# A nanobody against an actinomycete S-adenosyl methyltransferase: the interface, mutation by mutation

## The starting design and how it sat

The target was an S-adenosyl methyltransferase from Actinomycetes, and the binder was a nanobody, a single antibody domain of 114 residues. Every pose and ranking below is a structure prediction model's opinion of the interface, not a laboratory measurement. Residues are numbered sequentially along each chain.

Target sequence: MDRPTWAPAGVDMERPSAARVYDYWLGGSHNFAADRMLAEQALRLVPDMPEITRANRAFLRRAVRYCLDQGIRQFLDLGSGIPTVGNVHEVAQQVAPETRVVYVDSDPVAVAHSRALLEGNDLTGVVHADATRVDDVLGAPQARRLLDPDQPLAVLMVALLHFVPDSADPAGMIARYRAAGAHGSHLVISHGTDVTGPDMGRAAVKELYERSTTPLCLREPADVTALFAGYELVEPGVVYLPQWRPEETDRPEPNPERFGMLAGVGRTP

Starting design: QVQLVETGGGLVQPGGSLRLSCTASGFTVKDYIATWYRQAPGKQRELVAVILSSNGKANYTDSVRGRFTISRDNTKNMVYLQMNSLKPEDTAVYYCNVMVTDSWGQGTQVTVSS

The modelled site was built mainly from two target helices. One supplied M37, E40, Q41, R44 and L45; the other supplied A203, A204, E207, L208, E210 and R211. A loop added D199 and M200.

The binder's CDR2 lay along the second helix. There L52 rested on the target's A203 and A204, while S53 and S54 each hydrogen-bonded to E207 through both backbone and side chain. V50 and N59 covered M200. From CDR1, I33 reached A204, E207 and L208. CDR3 faced the first helix, with M99 against Q41 and L45. The framework residues Y37 and W104 sat on R44, Y37 also hydrogen-bonding to its backbone, and L47 bridged L45 and M200.

## CDR2 along the A203–R211 helix

The first variant carried L52S. In the parent, here the starting design, L52 sat in the middle of CDR2 with its side chain against the target's A203 and A204. The variant ranked far lower, and the parent was kept. The model no longer placed the loop reliably, so no new contacts could be read. A likely reason is that serine is small and polar, and offers little to a surface made of alanines.

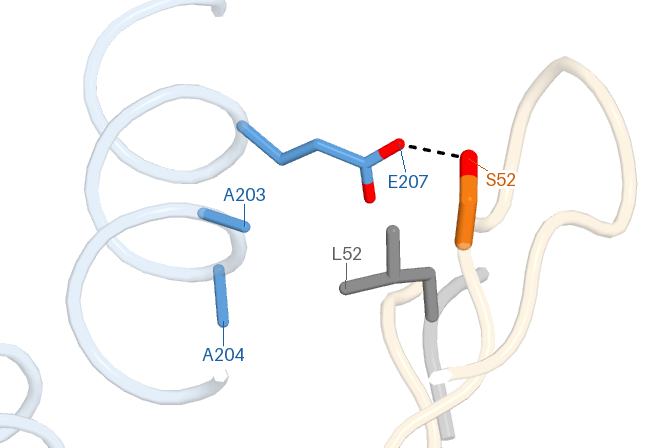
Close-up of L52S near the target's A203, A204 and E207, with the old side chain in gray, the new one in orange and the target's residues in blue. In every panel, a dashed line is a polar contact in that particular model; a bond that most other predictions lack is treated as absent in the text.

The next variant combined S54R in CDR2 with D102S in CDR3. S54 had hydrogen-bonded to the target's E207 through backbone and side chain, whereas D102 had only grazed R44. Computed binding went down, and the parent stayed in place. Neither new residue was given a dependable position, so the contacts do not explain the drop, and the pairing leaves open which mutation was responsible.

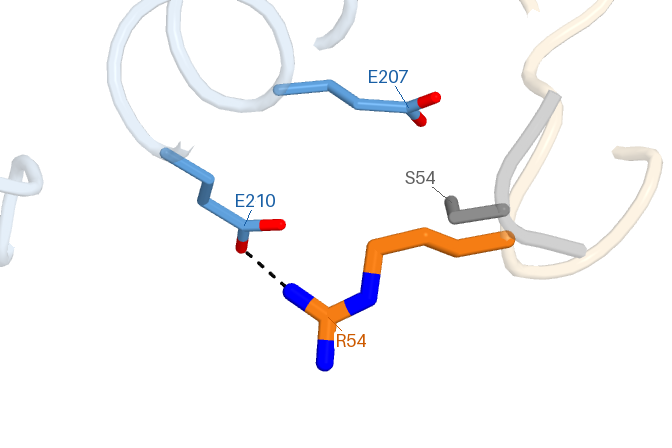
Close-up of S54R, with the target's E207 and E210.

S54K was then tried alone, replacing the same two hydrogen bonds to E207. This variant ranked level with the parent, which was retained. K54 leaned on the target's E207 and E210 and formed a salt bridge with E210, but the hydrogen bonds to E207 were no longer listed. The positively charged lysine suits this acidic patch, and the gain in charge pairing may have roughly offset the lost hydrogen bonds.

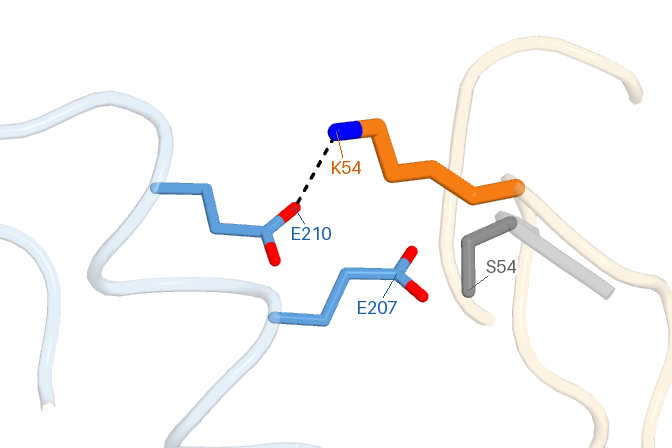
Close-up of S54K, with the target's E207 and E210.

## CDR1 and the edges of CDR2

D31E changed a CDR1 residue that had no steady contact with the target. The mutation was predicted to be harmless, with no real change in rank, and the parent carried on unaltered. E31 made no steady contact either. Little difference would be expected from swapping one acidic residue for another, slightly longer one at a position that does not touch the target.

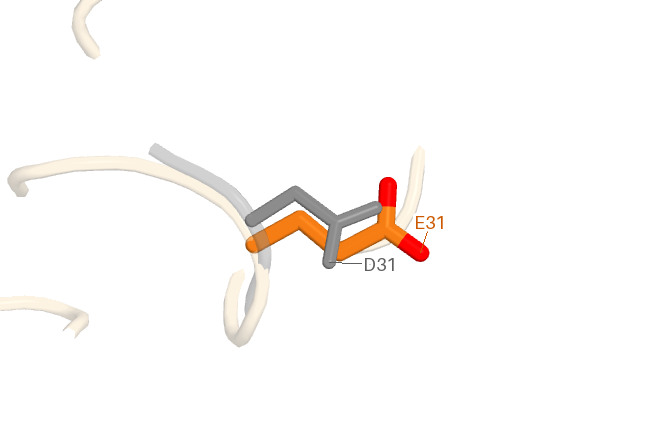
Close-up of D31E, where no target residue is close enough to be drawn.

The following variant paired L52H with N97Q. L52 still covered the target's A203 and A204, and N97, at the start of CDR3, made only a marginal approach to R44. The pair was predicted to be very harmful, and the parent was left as it was. No trustworthy placement emerged for either residue. Histidine is more polar than leucine and may fit poorly against the alanines, as serine seemed to, but the share owed to N97Q cannot be separated out.

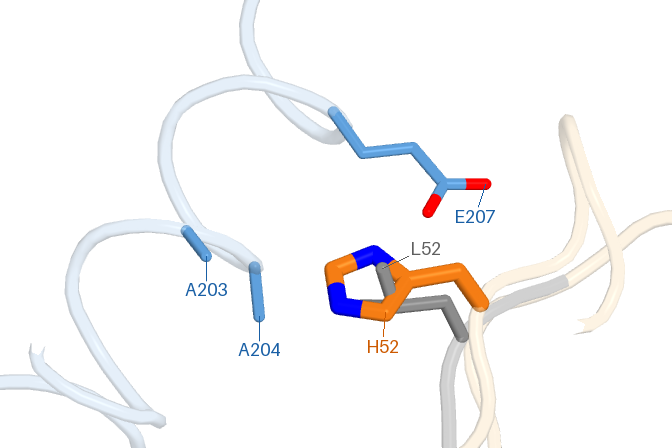
Close-up of L52H, with the target's A203, A204 and E207.

S54Y and N59F put two aromatic residues into CDR2 together. S54 held E207 by its hydrogen bonds, and N59 lay against M200. Computed binding was essentially unchanged, so the parent was not replaced, although the pose shifted. Y54 hydrogen-bonded to E207, including its backbone, and rested on R211, while F59 spread over M200, A203, A204 and E207. Elsewhere, the binder's Y32 reached M37, and I33 exchanged A204, E207 and L208 for Q41 and L45. The larger aromatic surfaces brought new contacts, but the ones given up by I33 may have cancelled their benefit.

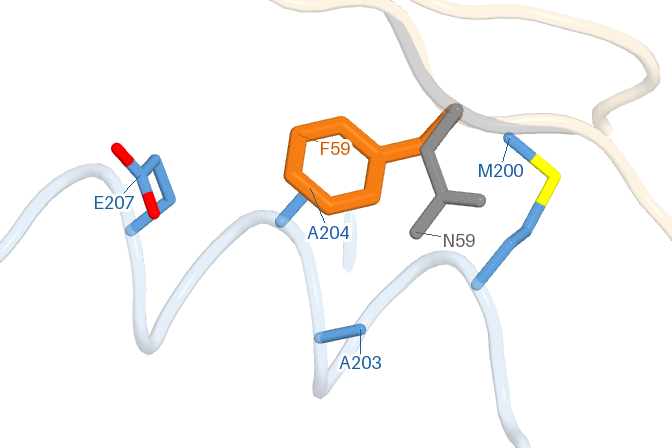
Close-up of N59F, with the old binder laid onto the new pose and the target's M200, A203, A204 and E207 shown.

## CDR3 beside R44, and the floor of CDR2

T101R altered a CDR3 residue that had come only marginally close to the target's R44. The variant ranked lower, and the parent was kept. R101 was just as marginal, so the listed contacts show no clear cause. One plausible reason is repulsion, since the mutation set a second positive charge near R44.

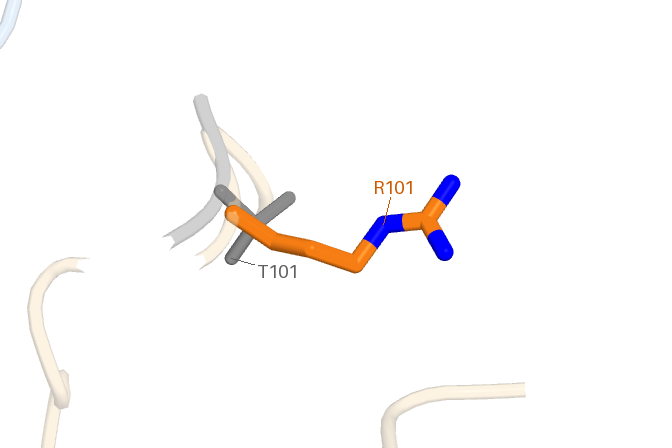
Close-up of T101R, where no target residue is close enough to be drawn.

L52V returned to the CDR2 residue resting on A203 and A204. Computed binding went down, and the parent held its place. V52 still touched A204 but no longer A203. Valine is as greasy as leucine in kind but shorter, which probably left part of the alanine surface uncovered.

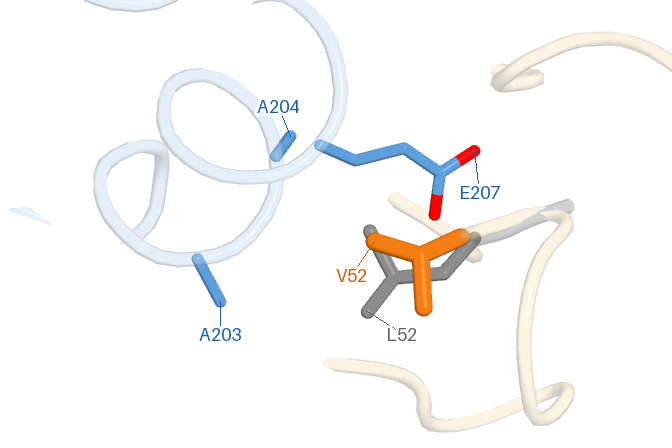
Close-up of L52V, with the target's A203, A204 and E207.

T35Y and V50P were introduced together. T35, at the end of CDR1, had skimmed L45, and V50, at the start of CDR2, had covered M200. The variant ranked far lower, leaving the parent unchanged. Neither residue received a dependable position. Proline restricts the backbone and tyrosine is much bulkier than threonine, so either could have disturbed the fit; the pair does not show which did.

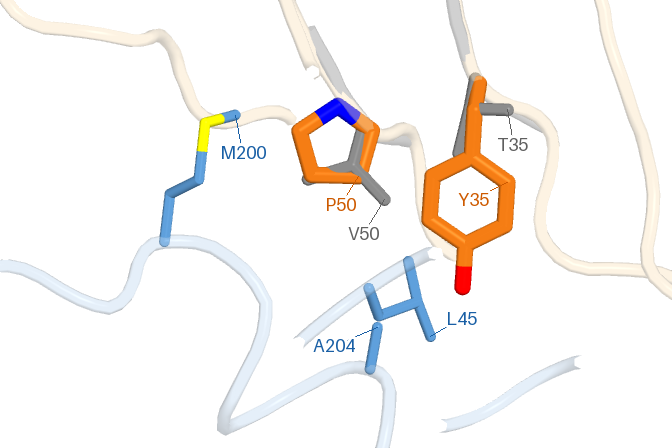
Close-up of V50P and T35Y, with the variant laid onto the earlier design's pose and the target's L45, M200 and A204 shown.

S54T made a small change at the CDR2 serine that was hydrogen-bonded to E207. It was predicted to be harmless, ranking about even with the parent, which was again retained. T54 kept both the backbone and side-chain hydrogen bonds and also rested against E207. Threonine preserves serine's hydroxyl, which fits the lack of change, and its extra methyl group apparently added little.

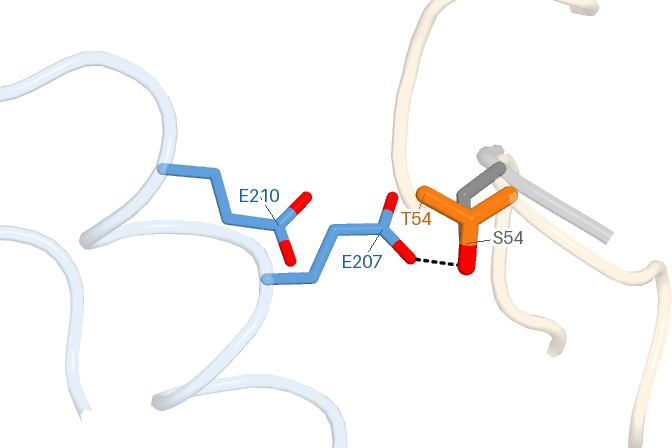
Close-up of S54T, with the target's E207 and E210.

## CDR3 over the M37–L45 helix

T101D revisited the CDR3 threonine that lay at the margin of R44. This variant ranked higher and became the new parent. D101 now hydrogen-bonded to the target's R44 through its backbone. An acidic side chain should also be more welcome than a basic one near this arginine, although no salt bridge was listed.

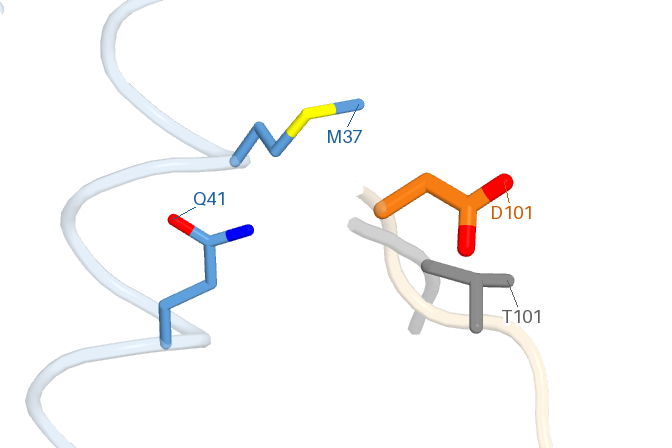
Close-up of T101D, with the target's M37 and Q41.

On that parent, D102L replaced the neighboring aspartate, which had only brushed R44. Computed binding went up again, and D102L was carried forward alongside T101D. L102 settled against the target's M37, E40, Q41 and R44, and its backbone hydrogen-bonded to R44. In exchange, M99 lost its packing against R44 and a backbone hydrogen bond to R211. The likely benefit is that leucine's greasy side chain can cover M37 and the neighboring helix surface, which a charged aspartate suits less well.

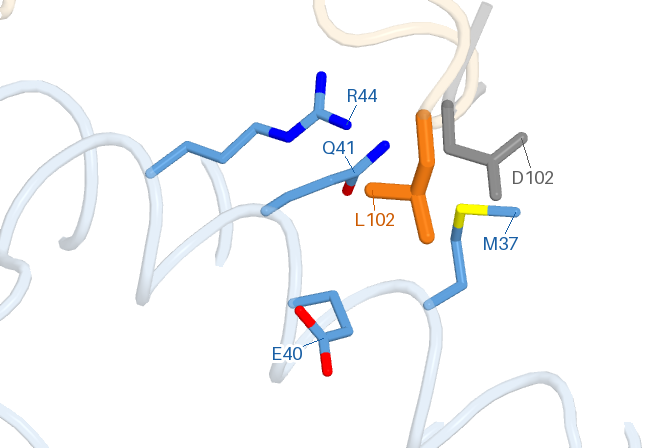
Close-up of D102L, with the target's M37, E40, Q41 and R44.

M99P was tested next. M99 had hydrogen-bonded to Q41 through its backbone while its side chain lay on Q41 and L45. The variant ranked lower, and the parent kept its methionine. P99 retained the backbone hydrogen bond and the contact with Q41, but touched L208 in place of L45. I33 picked up L45, while L102 lost its contact with Q41. Proline's short, rigid ring may simply fill this spot less well than methionine's long, flexible chain.

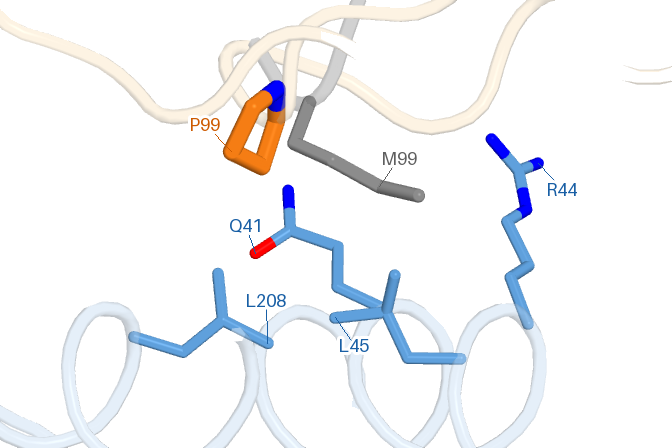
Close-up of M99P, with the target's Q41, R44, L45 and L208.

## The loops in combination

D31W and S54K were added together. D31 had no steady contact with the target, and S54 was hydrogen-bonded to E207 through backbone and side chain. The variant ranked higher, and both mutations entered the new parent. W31 still made no steady contact. K54 kept a backbone hydrogen bond to E207 and formed a salt bridge with E210. In CDR3, M99 gained a backbone hydrogen bond to R211, V100 gained one to Q41, and D101 came to rest on M37, while L102 lost Q41. The lysine's charge pairing is a reasonable contributor, but S54K alone had made no difference in the starting design, so the gain belongs to the pair.

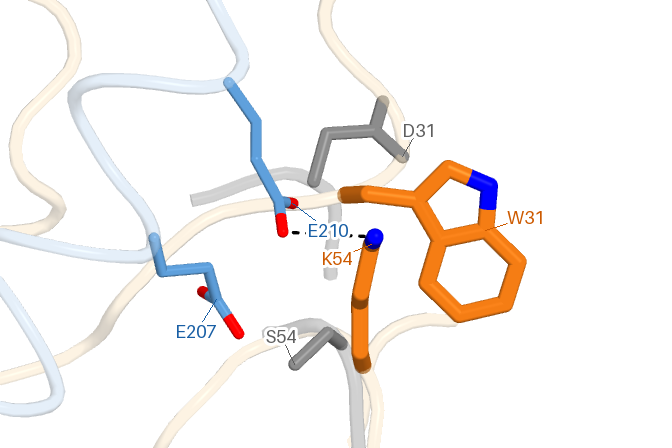
Close-up of S54K and D31W, with the target's E207 and E210.

The next variant joined N97K to L102F. N97 stayed at the fringe of R44, while L102 covered M37, E40 and R44 and hydrogen-bonded to R44 through its backbone. The pair was predicted to be very harmful, and the parent was kept. No reliable position was found for either residue. Phenylalanine's larger, stiffer side chain may not fit where leucine did, but a new positive charge near R44 could equally have contributed.

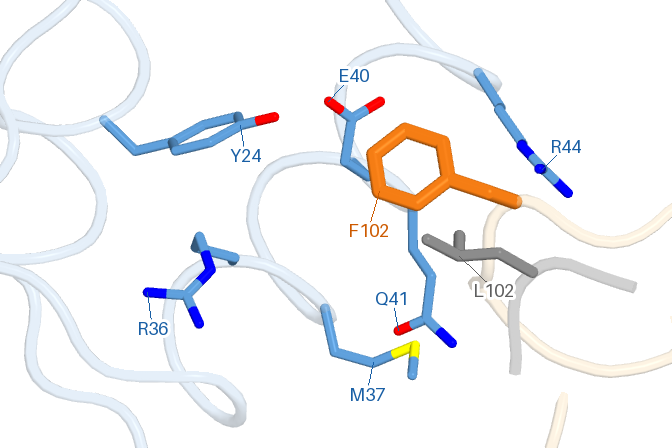
Close-up of L102F, with the variant laid onto the earlier design's pose and the target's Y24, R36, M37, E40, Q41 and R44 shown.

S53A trimmed the CDR2 serine that met E207 with both backbone and side-chain hydrogen bonds. Computed binding stayed level, and the parent was not replaced. A53 kept the backbone hydrogen bond and lost the other. The model therefore seems to value the hydroxyl little here, perhaps because the backbone still holds E207.

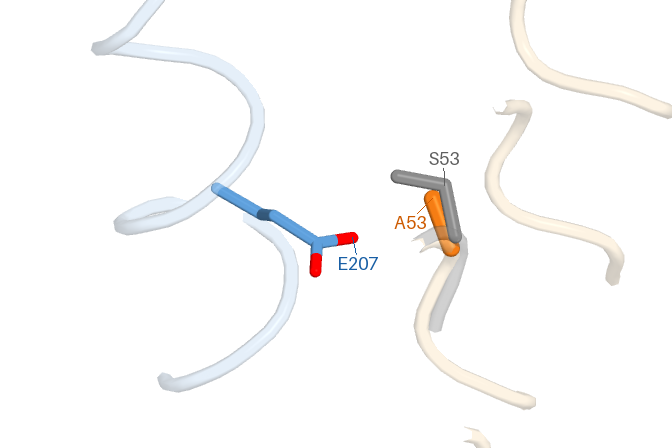
Close-up of S53A, with the target's E207.

The best design overall was thus the parent carrying D31W, S54K, T101D and D102L. It ranked far higher than the starting design, with moderate confidence in its modelled interface.

Final design: QVQLVETGGGLVQPGGSLRLSCTASGFTVKWYIATWYRQAPGKQRELVAVILSKNGKANYTDSVRGRFTISRDNTKNMVYLQMNSLKPEDTAVYYCNVMVDLSWGQGTQVTVSS

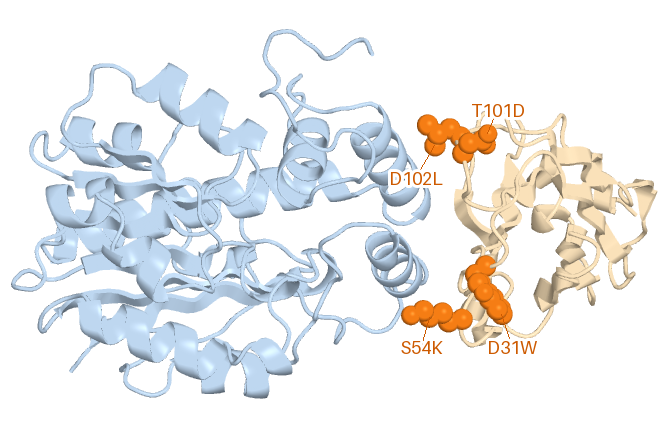
The whole final complex, with the target in pale blue, the binder in pale orange and the side chains that differ from the start as orange spheres.

## What this target wants from a binder

The predictions favor a greasy CDR2 center and a CDR3 matched to the helix bearing M37 and R44. At position 52, leucine suited the target's A203 and A204 best: serine and valine each ranked lower alone, and histidine failed in a pair. Position 54, facing E207 and E210, tolerated serine, threonine or lysine; lysine contributed to a gain only alongside D31W, so its separate value remains unclear. At position 53, the backbone contact with E207 appeared to be enough.

In CDR3, the predictions favor an acidic residue at 101, near R44, and advise against a basic one. They favor leucine at 102, over M37, E40 and R44, and methionine rather than proline at 99, beside Q41 and L45. Phenylalanine at 102, changes at N97, and the T35Y and V50P pair are best treated with caution, since they were seen only in combinations that ranked far lower.